The target was a response regulator from a Cyclobacteriaceae bacterium, possibly just one domain of the full protein. The site lay mainly in the C-terminal part of this sequence, where a β-strand, neighboring helices and acidic loops formed the surface facing an antibody Fv.

Target sequence: MSKVLLVDDEEDICILLSQILAKEGFETTYVLNLEDARERLSTERYDSAFIDLNLPDGIGSQLIPLIKEKDSDTKVIVISAFDSGLAKASKEGADYLIKKPFSRSIVLSALNDLDLR

Starting Fv: VH: QVQLVQSGAEVKKPGASVKVSCRASGYTFDFLKISWVRQAPGQGLEWMGWIIRELGVTDYSQKLQGRVTMTTDTSTNTVYMELRTLQSDDTAVYYCARDKNGEGYISLTNQFIVWGQGTTVTVSS VL: DVVMTQSPLSLPVTLGQPASISCRSSQSLSSRRSSSNLNWFQQGPGQSPRRLIYKVSRRASGVPDRFSGSGSGTDFTLKISRVEAEDVGVYYCMQATKTPPTFGGGTKVEIK

Backbone model:
């Protein structure tokens, strides 16, 4: 069963993403800030991560090098309302970029395009 | 239905620069990721880099870093590749190619789904 | 960089007969859970490349079912079950699992 980490300070977005991904057979864990994301990554291995860049304790793109150094096979999907955030994430090794607002169909497209289902 | 139409053939002398254009027609997407790939006579294909038009973000092959620049002109749906300090071994057919694109998202994986017709660049003294 | 080695370099074939092209990578293209991003392109005489196969075995839109791909790890194969005249040209494998994407040296298919 594929494990997914969700990182977004908006808990209702995490819940929605968790419901979409659970319906597709994924095991999801979500955290609401950067510190908790770092802790989860230190203790668990994930097949993919959905990361929002605007976190209360820093910019979420900081996680990308940490994820890729530990396991280059982990797929990183970055979500942002801002083009500048998406540009930065692409330089840091994101596999997929999603612009907010997003739909369920965009999430499913990411799963298909990254061969996660 | 996005099609890629490239500029015409160029003949250059060593030390010169060349700027090849790639115009996307039928555009309906938020993001367009264009790669450039070249093919020297009698040789295989070599990836040069990519640009995401809307973000202005580029990634260049390490071999060509410092000699290549990719830019965009959004008013004409055109991407440019400029190669400077040309030498004879830069003689090649230069292709633009695009990846899968969609509304509000883009994959950073190289796919090369649609190719332009190619632009022959000849570097001779 | 991942080096892609194709064999044979030249493949003369008789119409209606099968053809097989091999591609070997210098590093494994397999991941823990996902298929390799191994692709095949065809370039007809005087033409641009076109994508035939992606993700090892998936046919691109409009590609006849006589083309098939297989393989894993470091070894990949493109097969043409019955060669037709339109199949002449140079075939390239390409990996995009690791950065930068890299191509094989090509296999020229021509009719005897």
């Amino acid at each position: 069963m594929s494990k997914v980490l969700l990182v977004d300070d908006e808990e209702d977005i995490c819940i929605l993403l968790s419901q979409i991904l659970a319906k597709e057979g994924f095991e999801t864990t979500y955290v609401l800030n950067l510190e908790d994301a770092r802790e989860r990554l230190s203790t668990e291995r994930y097949d993919s991560a959905f990361i929002d860049l605007n976190l209360p304790d820093g910019i979420g793109s900081q996680l990308i090098p940490l994820i890729k150094e530990k396991d280059s096979d982990t797929k990183v999907i970055v979500i942002s309302a801002f083009d500048s955030g998406l540009a930065k994430a692409s330089k840091e090794g994101a596999d997929y970029l999603i612009k907010k607002p997003f739909s369920r169909s965009i999430v499913l497209s990411a799963l298909n395009d990254l061969d996660l289902r | 239905q996005v099609q890629l139409v490239q500029s015409g053939a160029e003949v250059k002398k060593p030390g010169a620069s060349v700027k090849v254009s790639c115009r996307a027609s039928g555009y309906t997407f938020d993001f367009l990721k264009i790669s450039w790939v070249r093919q020297a006579p009698g040789q295989g294909l070599e990836w040069m880099g990519w640009i995401i038009r809307e973000l202005g973000v580029t990634d260049y092959s390490q071999k060509l870093q410092g000699r290549v620049t990719m830019t965009t002109d959004t008013s004409t749906n055109t991407v440019y590749m400029e190669l400077r300090t040309l030498q004879s071994d830069d003689t090649a057919v230069y292709y633009c190619a695009r990846d899968k694109n969609g509304e509000g998202y883009i994959s950073l994986t190289n796919q090369f789904i649609v190719w332009g017709q190619g632009t022959t660049v000849t570097v001779s003294s | 960089d991942v080096v892609m080695t194709q064999s044979p370099l030249s493949l003369p074939v008789t119409l209606g007969q099968p053809a097989s092209i091999s591609c070997r990578s210098s590093q494994s293209l397999s991941s823990r859970r996902s298929s390799s991003n191994l692709n095949w392109f065809q370039q007809g005489p005087g033409q641009s490349p076109r994508r035939l196969i992606y993700k090892v075995s998936r046919r691109a839109s409009g590609v006849p079912d006589r083309f098939s791909g297989s393989g894993s790890g470091t070894d990949f194969t493109l097969k043409i079950s019955r060669v037709e005249a339109e199949d002449v040209g140079v075939y390239y494998c390409m990996q995009a699992t690791k950065t930068p994407p890299t191509f094989g040296g090509g296999t020229k298919v021509e009719i005897k």

All structures and binding effects here came from computer models and their evaluation, and none was measured. Numbering is sequential along each chain. Antibody residues carry VH or VL, and the others belong to the target. Each step tested one swap against the baseline, the best design up to that point.

The first step, VH V57I in CDR-H2, was predicted to leave binding about the same. Valine had packed against the helical residues A87 and K91. The larger isoleucine touched L86 and A87 instead, while VH L55 lost its contact with L86. The packing seemed to have been redistributed without net gain, and valine stayed.

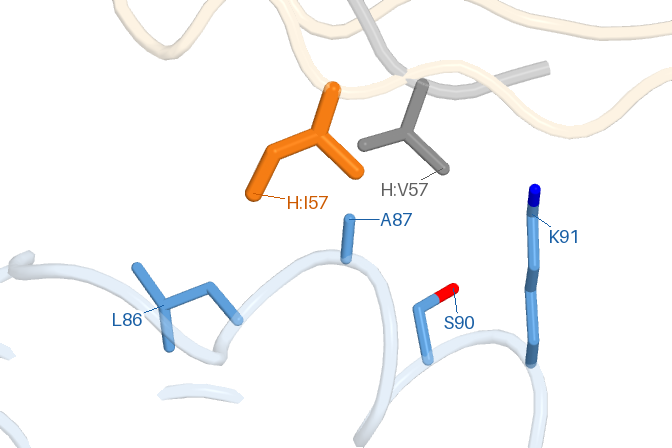
VH V57I near target L86, A87, S90 and K91, with the old side chain in gray, the new one in orange and target residues in blue. In every panel, a dashed line is a polar contact in that particular model; the text follows the consensus of the predictions, so the two can differ.

VH Y105V, in CDR-H3, was expected to reduce affinity. The tyrosine had spanned a hydrophobic patch made of Y96, I98 and I106. Valine kept the strand residues Y96 and I98 but lost I106 on the adjacent helix, probably because it was too short. The swap was dropped.

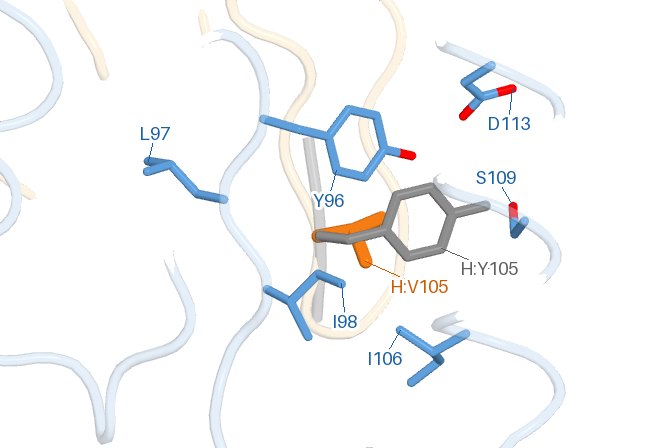
VH Y105V with target Y96, I98 and I106.

VL N37Q, in CDR-L1, scored level with the baseline. Neither amide made a lasting contact with the target. VL R32 lost its salt bridge to D47 at no evident cost, and asparagine was retained.

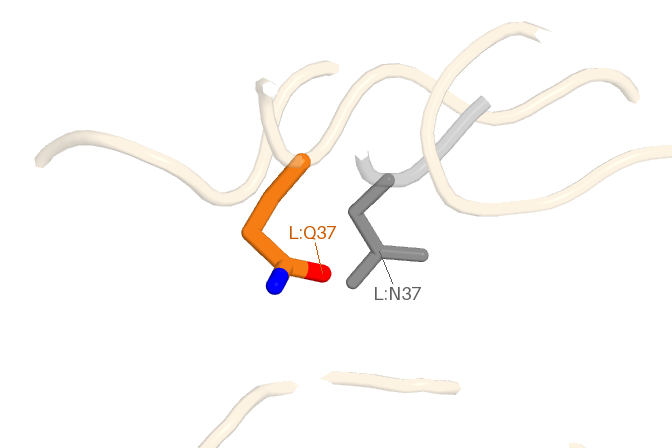
VL N37Q, with no target residue near enough to draw.

VH L108K was predicted to destabilize the complex severely and was discarded. This CDR-H3 leucine had nestled against S90, A94, D95 and L97, with its backbone hydrogen-bonded to that of D95. Lysine kept that bond and added others to the backbones of S90 and A94, but lost the packing on L97. These bonds probably could not repay the cost of trading a hydrophobic anchor for a partly buried charge. Farther away, VL K55 switched from the backbone of D113 to that of N112, and VL R58 lost its salt bridge to D115.

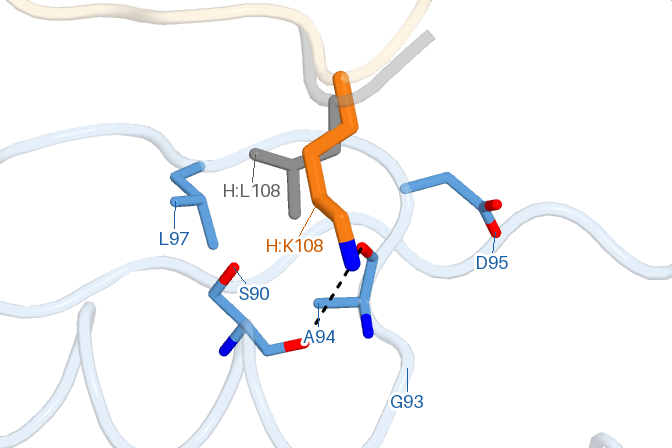
VH L108K among target S90, A94, D95 and L97.

VH G104E, also in CDR-H3, scored far below the baseline. The backbone hydrogen bond to K99 survived, and glutamate added packing on I106, so the contacts did not explain the drop. Glycine may have allowed a loop shape that other residues adopt poorly, or the carboxylate may have suffered beside a hydrophobic surface. Glycine stayed.

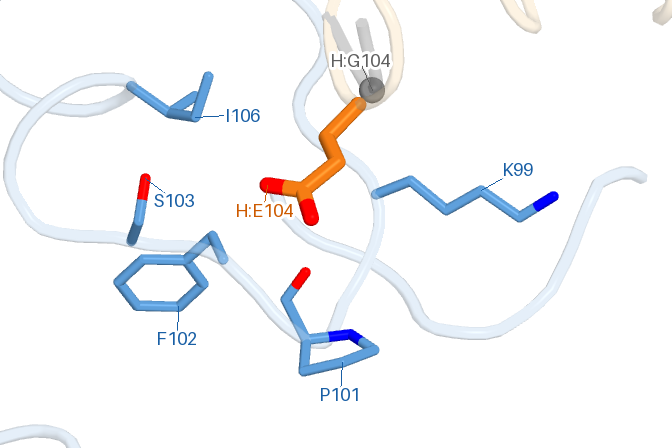
VH G104E near target K99, F102 and I106.

VH S107R was computed to be highly unfavorable and was rejected. Like the serine, arginine packed on Y96. It also hydrogen-bonded to the backbone of D113, and VH D59 gained a salt bridge to K91. The added contacts gave no hint of the penalty, though a long, charged side chain may have been hard to accommodate in this stretch of CDR-H3.

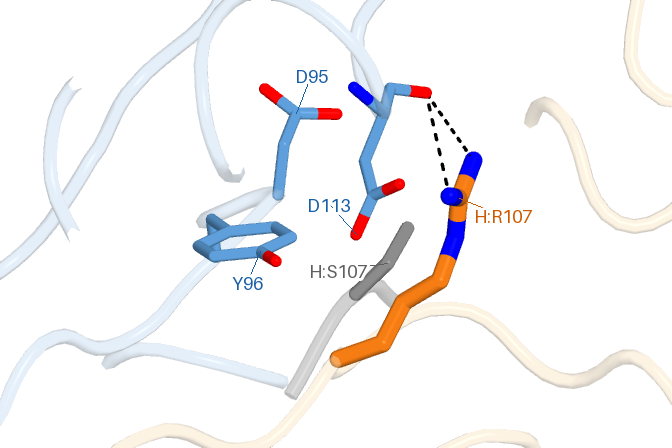
VH S107R beside target D95, Y96 and D113.

VH K100Y was predicted to weaken binding sharply. The CDR-H3 lysine had packed against D113 and formed a salt bridge with it, whereas tyrosine found no stable partner. VH L55 also lost L86, while VL R32 gained a backbone hydrogen bond to D73. Losing the charge pair was the likeliest cause, and lysine was kept.

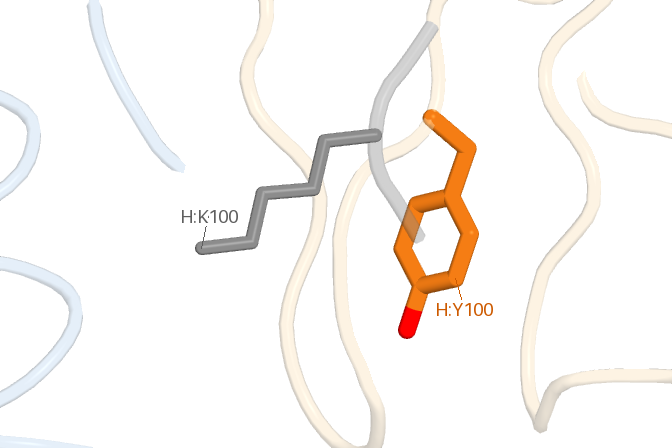
VH K100Y, with the old binder overlaid on the new pose and no target residue close enough to show.

With VH Y105K, expected affinity hardly moved. Lysine gave up I98 but packed on Y96, I106 and S109, presumably through its long aliphatic stem. Set beside the valine result, this suggested that reaching the helix at I106 mattered more than having an aromatic ring. Tyrosine remained in the baseline.

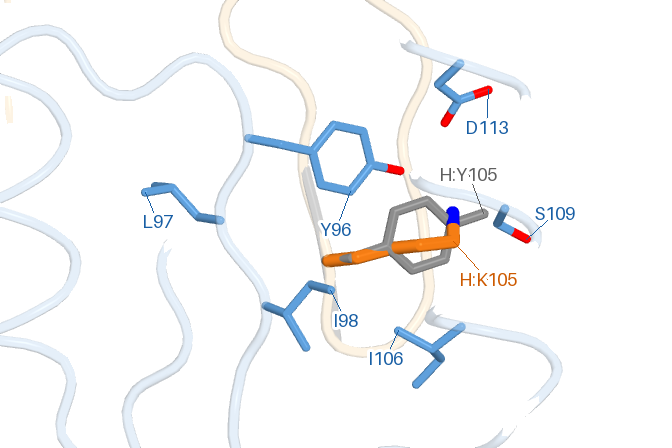
VH Y105K with target Y96, I98, I106 and S109.

VH V57L scored below the baseline and was set aside. Leucine exchanged the K91 contact for L86 and kept A87, just as isoleucine had done without penalty. That exchange therefore could not account for the result. The β-branched shape shared by valine and isoleucine may have suited the local backbone better.

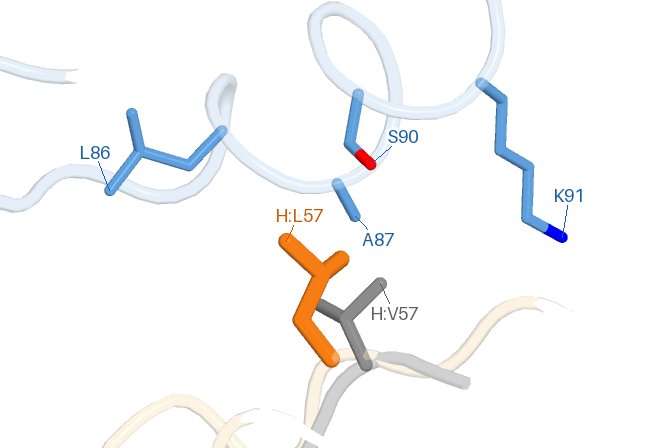
VH V57L facing target L86, A87 and K91.

VL S35F, in CDR-L1, was computed to be neutral. Serine's hydrogen bond to D115 gave way to a bond between the backbones, and phenylalanine packed on R117. VL K98 gained a salt bridge to D73, VL R58 lost its bridge to D115, and VL K55 shifted from D113 to N112. Gains and losses apparently balanced, so serine stayed.

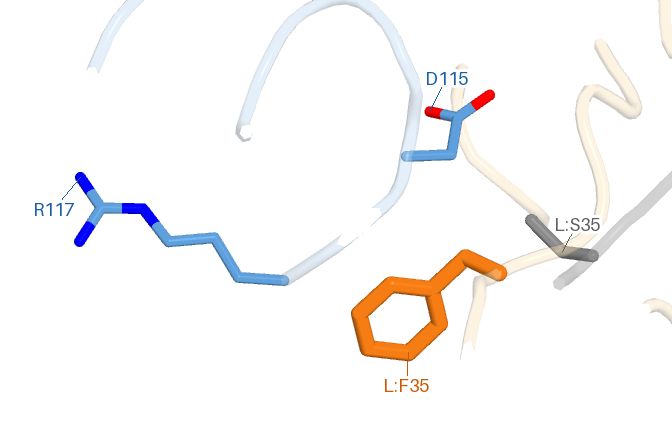
VL S35F next to target D115 and R117.

At the neighboring position, VL S34D made no appreciable difference to predicted binding. Serine had only grazed D115, and aspartate held no consistent contact, which may have spared it repulsion from this acidic surface. VL R32 gained a backbone hydrogen bond to D73 and VL R33 touched L116, but the baseline stood.

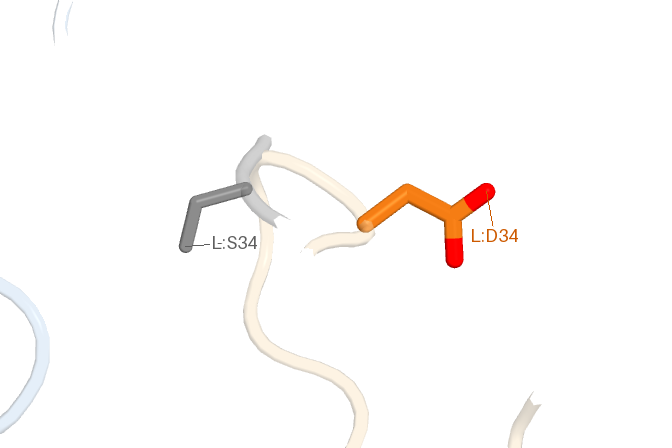
VL S34D, with the old binder superposed on the new pose and no target residue within drawing range.

VH S107N was expected to enhance affinity and entered the baseline. Asparagine packed on Y96 as serine had, so no new contact explained the gain. A compact, neutral amide may have filled the space against the aromatic ring more snugly, without the bulk and charge of arginine.

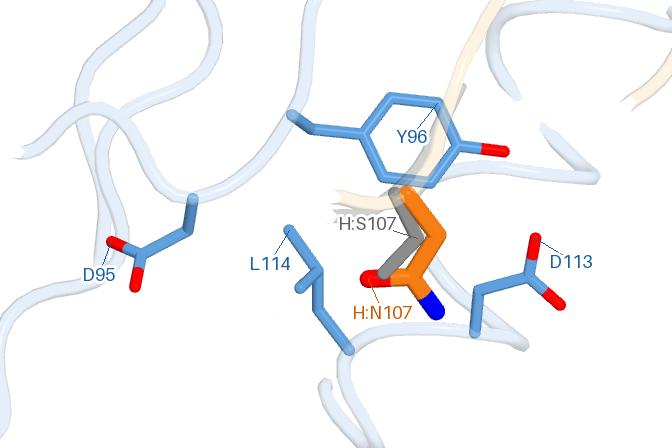
VH S107N near target D95, Y96, D113 and L114.

VL R33V was predicted to stabilize the complex and was carried forward alongside VH N107. This CDR-L1 arginine had packed on D47 and formed a salt bridge with it. Valine gave up the bridge but lay against D47, D73, K75 and L116. VL R32 also gained packing on D73, and VL S35 a hydrogen bond to D115. A small nonpolar side chain plausibly let the loop sit closer, outweighing the lost charge pair.

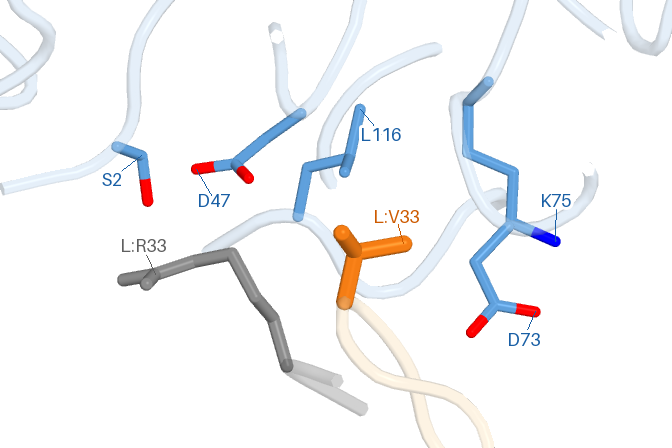
VL R33V among target D47, D73, K75 and L116.

VL S35P scored about even with the updated baseline and was not adopted. Proline, lacking both a hydroxyl and a backbone NH, replaced serine's hydrogen bonds to D115 with simple packing. VL S34 gained a hydrogen bond to K75, while VL V33 lost L116 and VL K55 lost D113 and D115. As with phenylalanine, the loop seemed able to rearrange at little cost.

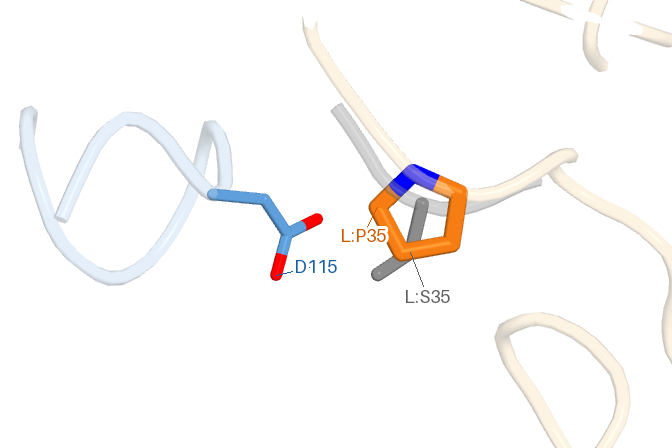
VL S35P against target D115.

VH T58A, in CDR-H2, left expected affinity essentially unchanged. Threonine had no persistent target contact in this baseline. Alanine made a backbone hydrogen bond to K91, as threonine had in the starting model, and VH W50 gained packing on S90. The side chain appeared to matter little, and threonine stayed.

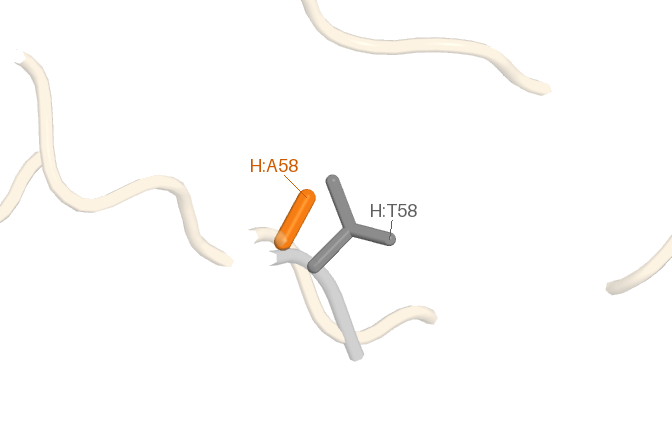
VH T58A, with no target residue close enough to appear.

VH F31L, in CDR-H1, was predicted to strengthen binding and became the baseline. Phenylalanine had packed on L86, while leucine had no regular target contact. The gains appeared elsewhere: VH D30 formed a salt bridge with K99, VH W50 packed on S90, and VH T109 packed on D95. Removing the bulky ring may have let VH settle more closely onto the target.

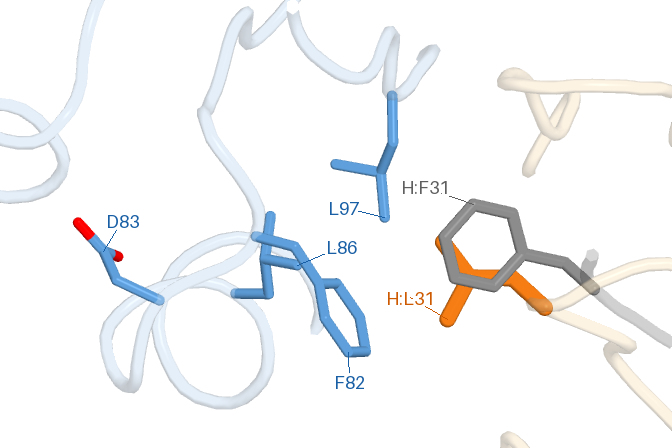
VH F31L near target F82, D83, L86 and L97.

The best design overall combined VH S107N, VL R33V and VH F31L. It scored far above the starting Fv, and its interface was modelled with confidence.

Final Fv: VH: QVQLVQSGAEVKKPGASVKVSCRASGYTFDLLKISWVRQAPGQGLEWMGWIIRELGVTDYSQKLQGRVTMTTDTSTNTVYMELRTLQSDDTAVYYCARDKNGEGYINLTNQFIVWGQGTTVTVSS VL: DVVMTQSPLSLPVTLGQPASISCRSSQSLSSRVSSSNLNWFQQGPGQSPRRLIYKVSRRASGVPDRFSGSGSGTDFTLKISRVEAEDVGVYYCMQATKTPPTFGGGTKVEIK

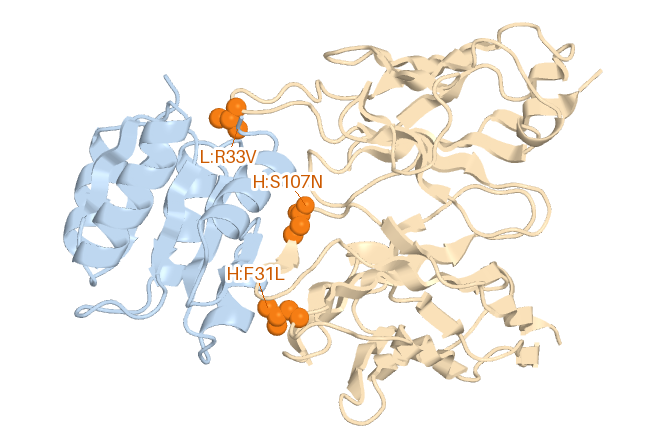
The final complex, with the target in pale blue, the Fv in pale orange and side chains that differ from the start as orange spheres.

The predictions favored an interface centered on CDR-H3, with the backbones of VH G104, VH I106 and VH L108 hydrogen-bonded to K99, L97 and D95. Along that loop, they favored a positive charge at VH 100 for D113, glycine at VH 104, a side chain long enough to reach I106 at VH 105, a compact neutral amide at VH 107 and hydrophobic leucine at VH 108. Around this core, the preferred choices were a β-branched residue at VH 57, leucine over phenylalanine at VH 31, and a small nonpolar residue at VL 33. VL R32 and VL R58 supplied charge partners for D47, D71 and D115, while VL 34, VL 35, VL 37 and VH 58 tolerated the swaps tried. The changes to avoid, by these predictions, were losing the D113 salt bridge, shortening VH 105 to valine, placing leucine at VH 57, and putting charged side chains at VH 104, VH 107 or VH 108, even when they added contacts.